The target is the regulatory protein AsnC from Actinomycetes, possibly a single domain of it: MTTETRVDALDARILTALNDDPRATVIALADKTRLSRNTVQARINKMERLGVLRSFERRIDPATLGYPLTAFILTRVTQRKLAAIARALEQVPEVVEVQGLAGATDLLVHVVAREADDLYRVAGRILDIDGVEQTTTSLVMRKLVDFRLTPLLAMLAEEAR

The starting design is a 92-residue minibinder: SKELFRKIFKRALEVAQKLWEELEEEEDDDDDDDDDDAESRSVFIVITRTKNKLKVNVYVNGDTIEVVIFEDDDDDIEFEEEALEKIESLLN

The predicted pose of the binder on its target:
């Protein structure tokens, strides 16, 4: 019973329809989901209020911004300096996301770059941060499975039966 | 003073990308004589860097190249040529 913000089966149907057509009107969504307009509107309002949807920028492809290279830089850090290192990483524009790994002193730093020289410069800037001991750079060669939530939405829709 | 690190880092990435492109071109071949070795056809590169060391590992279809460079190597032209040649050999 810890699910006040949890997406249920009706929400999942609406989200699936929105994923297929992000500009759909409430009328179009109601038609596609076979729900009343009032139900769709109320569910959308609830999901917006509860923060179910993340920021728009997650939809933007960095390649279209001129940053076609993607790399993950495993960054070993002195643990007591972690907060300061995180603040320094926030000042690096090419760092798009940073995650701390459980049970390690390493950060997973997601970087985008213009080309190889740019990636070298960014990795060097990270290494120059006080408390950073080592960087290990892995270039993303190809996206094999792109980001998606459609299978989970389908599973949630099935659970209500 | 770390020009060698930059040169080796850059060239290794470029070679890995070129090798990957070549592997993708081979997948267009309709020849049925080849075994199912697609899972062994791979290129990946890992570059580890500290303030005084660069280590590059490139793995290509079971062959491996490792180049390790220290800060003291930066002005050694013969070492630079050897390191680059080793990376370039992957293209043959």

The site comprises a helical face (A116 to L127), a strand (E133 to L139) and the loop residues M141 and R142. The binder's first helix lies against the helical face and reaches the loop, while its first strand pairs with the target strand through backbone hydrogen bonds. Residues numbered above 100 belong to the target, and all others named below belong to the binder. All structures are models, and effects on binding are predicted by scoring them rather than measured.

The first mutant is F9W+K10I, in the binder's helix. F9 rests on L119 and Y120, and K10 contacts A116 and forms a salt bridge with D117. The pair is expected to enhance affinity and becomes the best design so far. W9 extends the contact to A123 and T137 and hydrogen-bonds to the A116 backbone, while I10 stays against A116 and D117 without the salt bridge. The larger ring and its NH donor plausibly help, although the two effects are not separated.

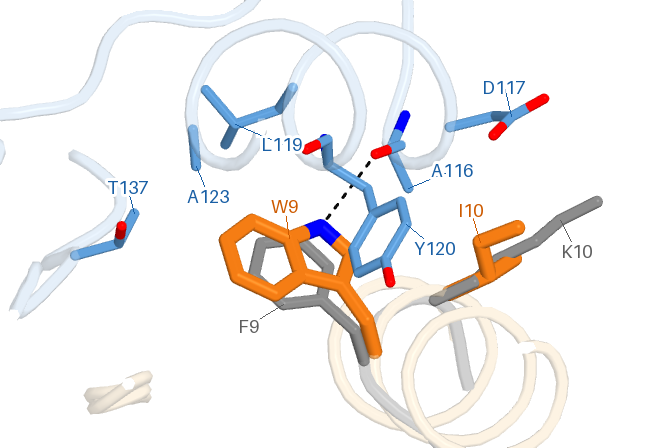
F9W+K10I beside A116, D117, L119, Y120, A123 and T137, with old side chains gray, new ones orange and target residues blue. In every panel, a dashed line is a polar contact in that particular model; only those that persist from model to model count as bonds in the text.

W9F+R49M removes that tryptophan and replaces a strand arginine that touches Y120 and L127 and hydrogen-bonds to Y120. Predicted affinity is essentially unchanged, and neither mutation is kept. F9 retains the ring's packing but not its hydrogen bond. M49 gives up the bond to Y120 and adds contact with A123. A loss at one position may offset a gain at the other.

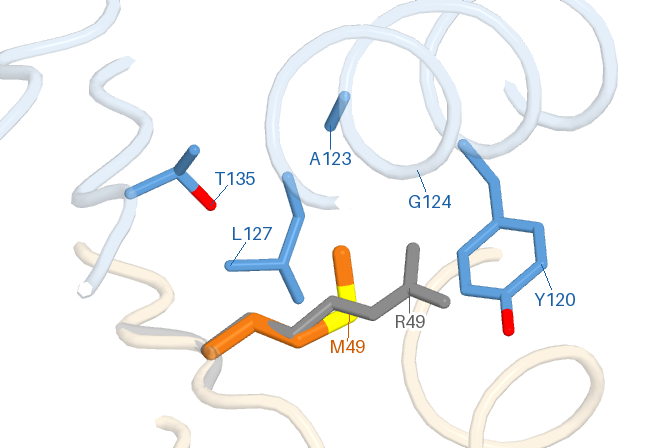
R49M with target Y120, A123, G124, L127 and T135.

I47V+R49E changes both strand residues whose backbones pair with the target, at T137 and T135 respectively. The mutant is far inferior by the score. The pairing survives, but E49 no longer reaches Y120, and the F5–Y120 contact and W9 hydrogen bond disappear. A carboxylate probably suits this largely nonpolar patch poorly, though the smaller V47 may contribute.

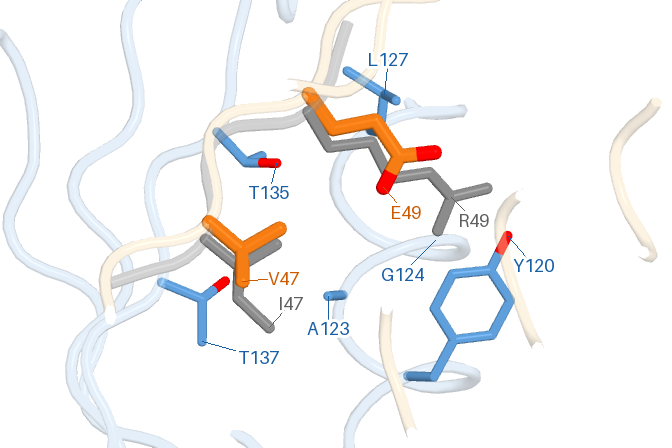
I47V+R49E near target Y120, A123, L127, T135 and T137.

In R6E+I10Y, the original arginine bridges to D117 and lies against Y120, and the isoleucine covers A116 and D117. Predicted affinity is much lower. The complex cannot be modelled reliably, so the new contacts are unknown. Repulsion between E6 and D117, or crowding by Y10, could be responsible.

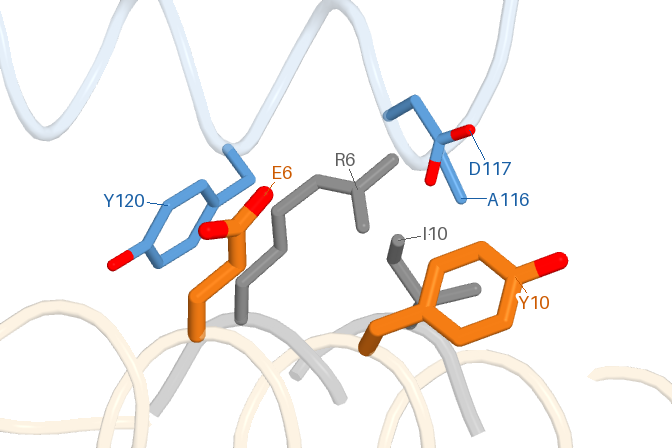
R6E+I10Y with target A116, D117 and Y120.

F5A+R6L replaces two helix residues that contact Y120, one of which also forms the D117 salt bridge. It is expected to reduce affinity. A5 only grazes Y120, and L6 touches D117 and Y120 without a charge pair. R49 also leaves L127. New polar contacts, including an E24–R142 salt bridge and an E71–Y120 hydrogen bond, apparently do not compensate.

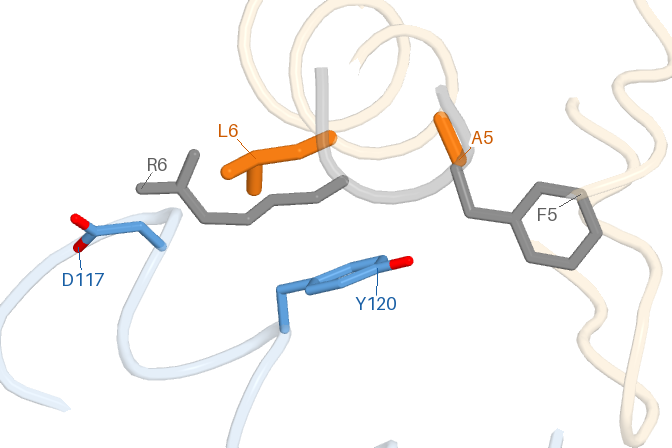
F5A+R6L beside target D117 and Y120.

W9M+V46T alters the tryptophan lying among A116, L119, Y120, A123 and T137, and a valine at the margin of the target strand. Predicted affinity is far lower. M9 keeps only Y120, T46 remains peripheral, and Q17 loses its contact with L139. Methionine likely fills too little of the space the ring occupied.

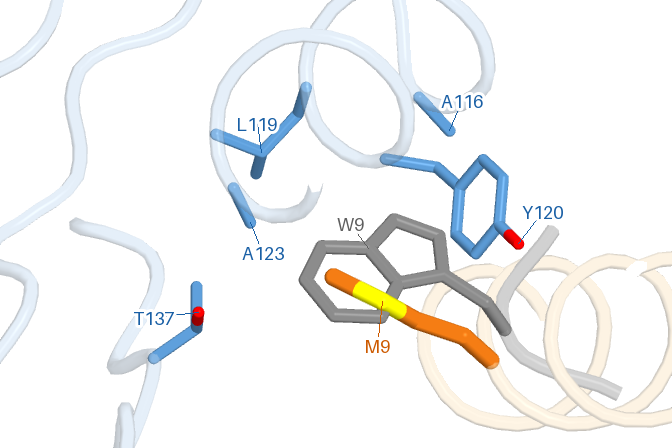
W9M among target A116, L119, Y120, A123 and T137.

L13I+R49M changes a helix leucine touching A116 and L139, along with the arginine on Y120 and L127. This mutant is superior by the score and becomes the best design so far, carrying F9W+K10I with it. M49 spans Y120, A123 and L127, whereas I13 touches only A116 and Q17 loses its packing against L139. A flexible, nonpolar side chain seems well matched to the patch around A123, now with W9 present, but a contribution from I13 cannot be excluded.

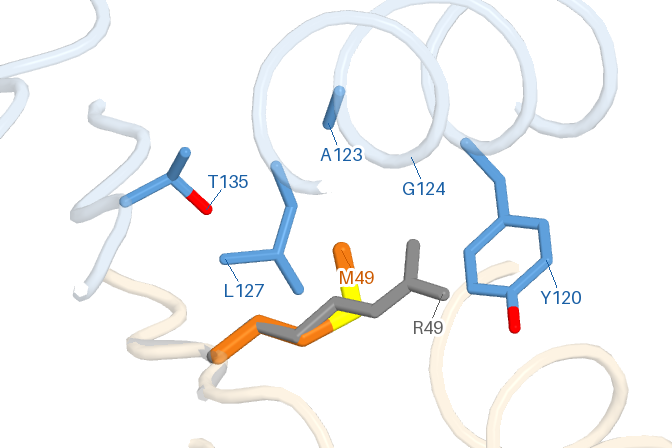
R49M against target Y120, A123, G124, L127 and T135.

E24A+M49V shortens that methionine and a glutamate that only brushes R142. The combination is expected to reduce affinity sharply. A24 has no persistent contact, and V49 keeps L127 and the backbone pairing but loses Y120 and A123. Valine is nonpolar too, so insufficient reach is the likely problem.

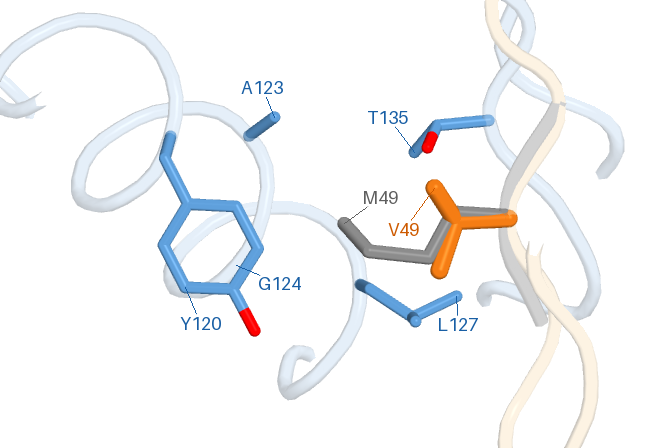
M49V with target Y120, A123, G124, L127 and T135.

W9F+R41M pairs a change at the hydrogen-bonding tryptophan with one at a loop arginine that has no lasting target contact. Predicted affinity is lower. F9 packs against the same four residues but cannot bond to A116, and M41 stays uninvolved. I13 also replaces I45 against L139. The missing hydrogen bond is the most direct explanation.

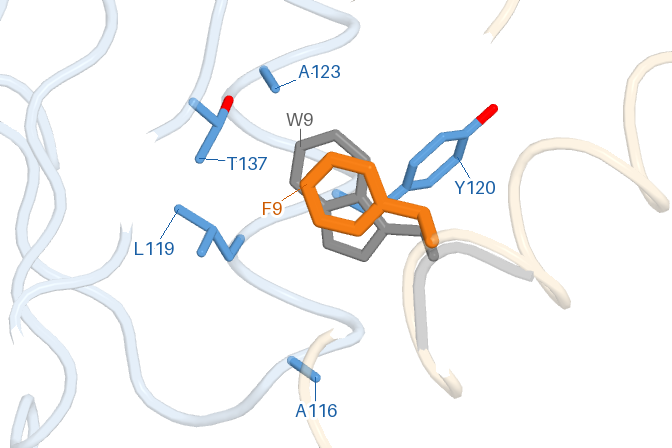
W9F beside target A116, L119, Y120, A123 and T137.

W9F+W20E replaces two tryptophans, the second of which lies on M141 and R142. The mutant is inferior by the score. E20 keeps both neighbors and forms a salt bridge with R142, K2 gains a hydrogen bond to Y120, and I13 reaches L139. These gains apparently do not make up for losing the rings. Because W9F also occurs in the preceding mutant, the effect of W20E itself is uncertain.

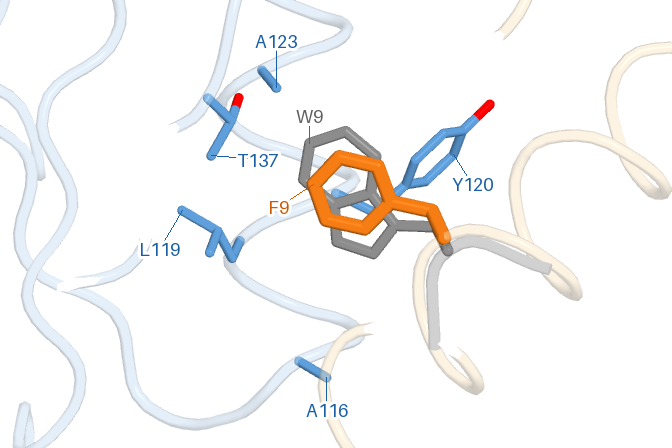
W9F with target A116, L119, Y120, A123 and T137.

K7L+F70S involves a helix lysine and a phenylalanine in the third strand, neither in steady contact with the target. Predicted affinity stays about level, and the best design so far is retained. The new side chains also make no steady contact, which is consistent with the neutral result.

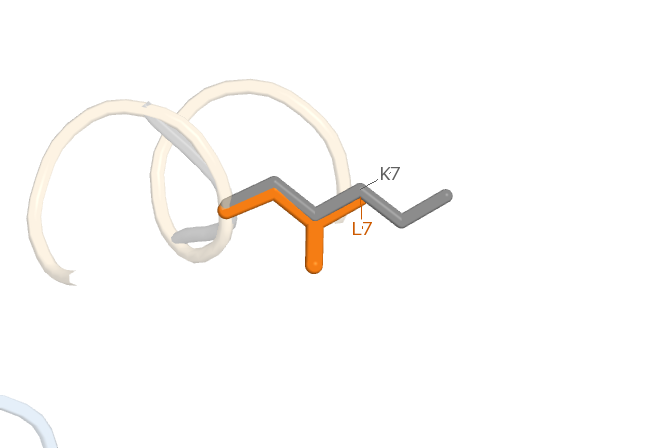
K7L, with no target residue near enough to be drawn.

F5R+Q17D changes the ring on Y120 and a glutamine at the fringe of L139 and M141. It is expected to reduce affinity substantially. R5 still touches Y120 and D17 grazes M141, but M49 loses Y120, while I13 gains L139. Disturbed packing around Y120 may matter, as may aspartate's poor fit to a helix, though the contacts do not fully explain so large a drop.

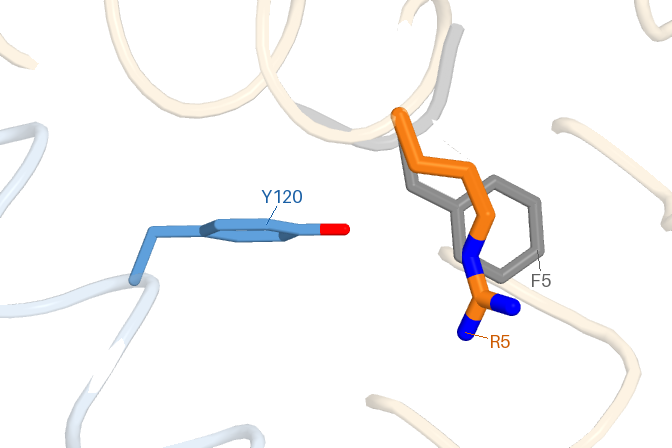
F5R beside target Y120.

I45E+K51F alters the two ends of the pairing strand, where I45 rests on L139 and the loop residue K51 on L127. The mutant is markedly inferior by the score, and no dependable binding geometry emerges. Placing a charge against L139 is a plausible cause, but F51 could also be disruptive.

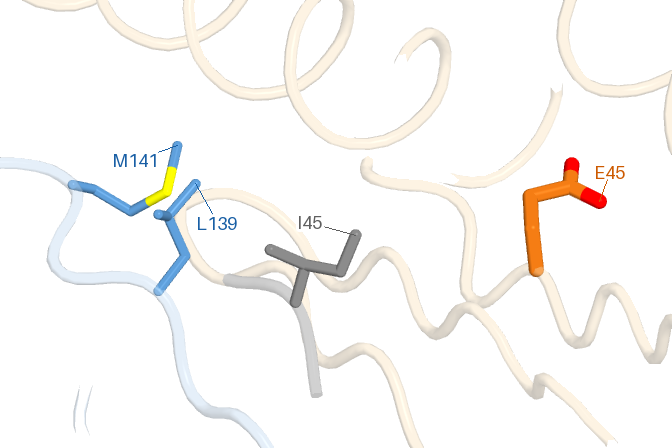
I45E near target L139 and M141, with the mutant superimposed on the earlier design's pose.

F5Y+M49W enlarges two residues that contact Y120, with M49 also covering A123 and L127. Predicted affinity is lower. W49 keeps these contacts and adds G124, and K2 gains a hydrogen bond to Y120, but Y5 makes only glancing contact with that tyrosine. The extra bulk may loosen the fit around Y120, although either mutation could be the cause.

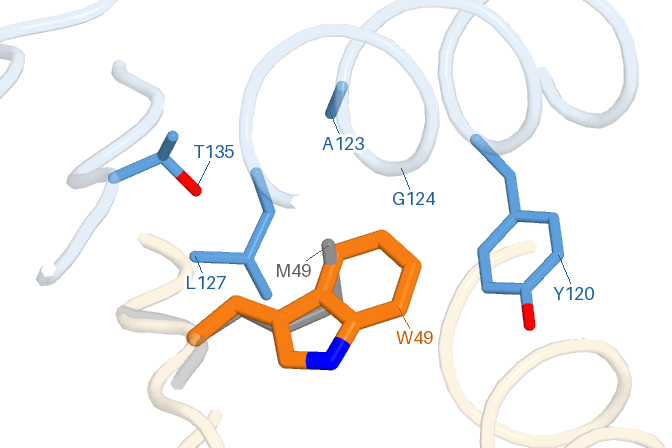
M49W with target Y120, A123, G124, L127 and T135.

E24Q+T48S modifies the glutamate near R142 and a threonine that touches Q134 and hydrogen-bonds to T136. The mutant is comparable by the score and is not carried forward. Q24 remains marginal, and S48 preserves the hydrogen bond while losing Q134. This suggests that the hydroxyl matters more than the methyl group, and that the charge at position 24 is dispensable.

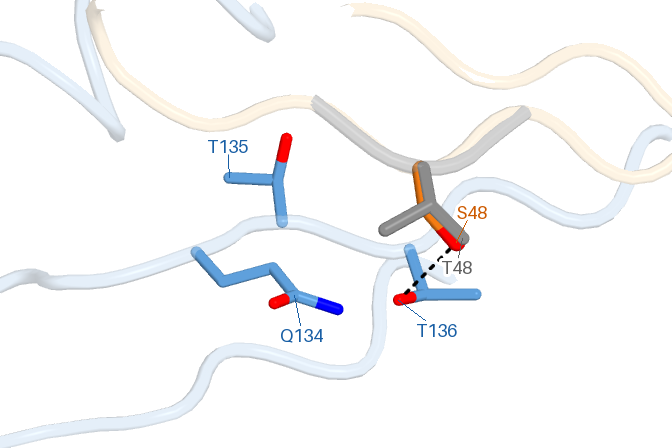
T48S beside target Q134, T135 and T136.

W9M+T48K replaces that same threonine and the tryptophan bonded to A116. Predicted affinity is greatly reduced. M9 touches only L119 and Y120, and K48 lies against T136 without a hydrogen bond. Both positions lose a polar anchor, but W9M also appears in an earlier large drop, so the cost of K48 alone is unknown.

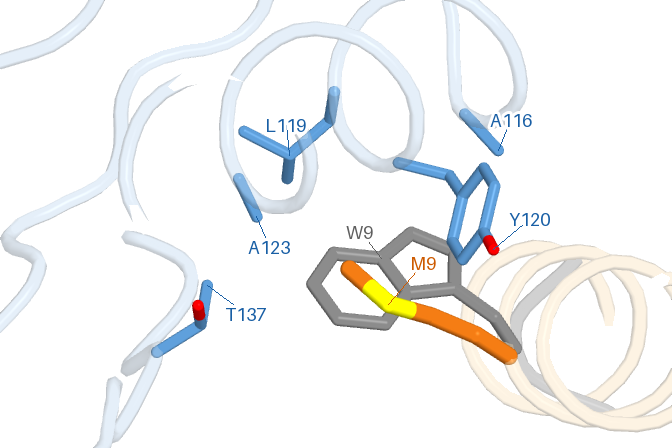
W9M with target A116, L119, Y120, A123 and T137.

The best design overall is F9W+K10I+L13I+R49M, with a confidently modelled interface and much higher predicted affinity than the start: SKELFRKIWIRAIEVAQKLWEELEEEEDDDDDDDDDDAESRSVFIVITMTKNKLKVNVYVNGDTIEVVIFEDDDDDIEFEEEALEKIESLLN

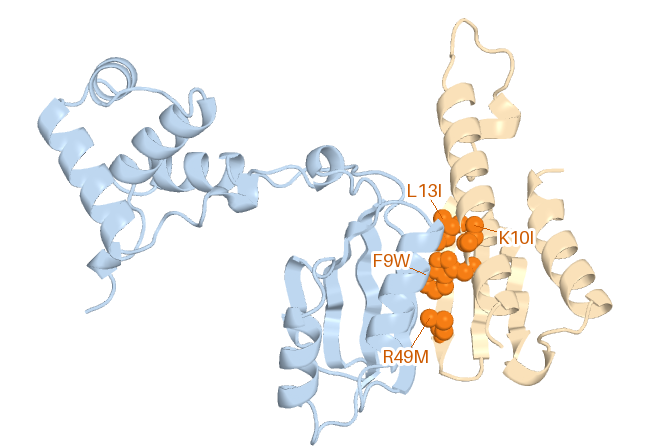
The final complex, with the target pale blue, the binder pale orange and side chains that differ from the start as orange spheres.

The predictions favor a binder that surrounds Y120 with nonpolar side chains while pairing its backbone, at positions 47 and 49, with T137 and T135. Position 9 does best as tryptophan, which combines broad packing with a hydrogen bond to A116. Position 49 favors a long, flexible side chain, preferably methionine, that reaches Y120, A123 and L127. Supporting contacts come from F5 on Y120, R6 paired with D117, I10 and I13 on A116, W20 on M141 and R142, I45 on L139, and a small hydroxyl-bearing residue at 48 for T136.

Since every mutant carries two mutations, these preferences are inferences. The predictions argue against smaller side chains at 9, valine at 49, replacement of F5, and acidic residues at 6, 45 or 49, which face D117 or nonpolar surface.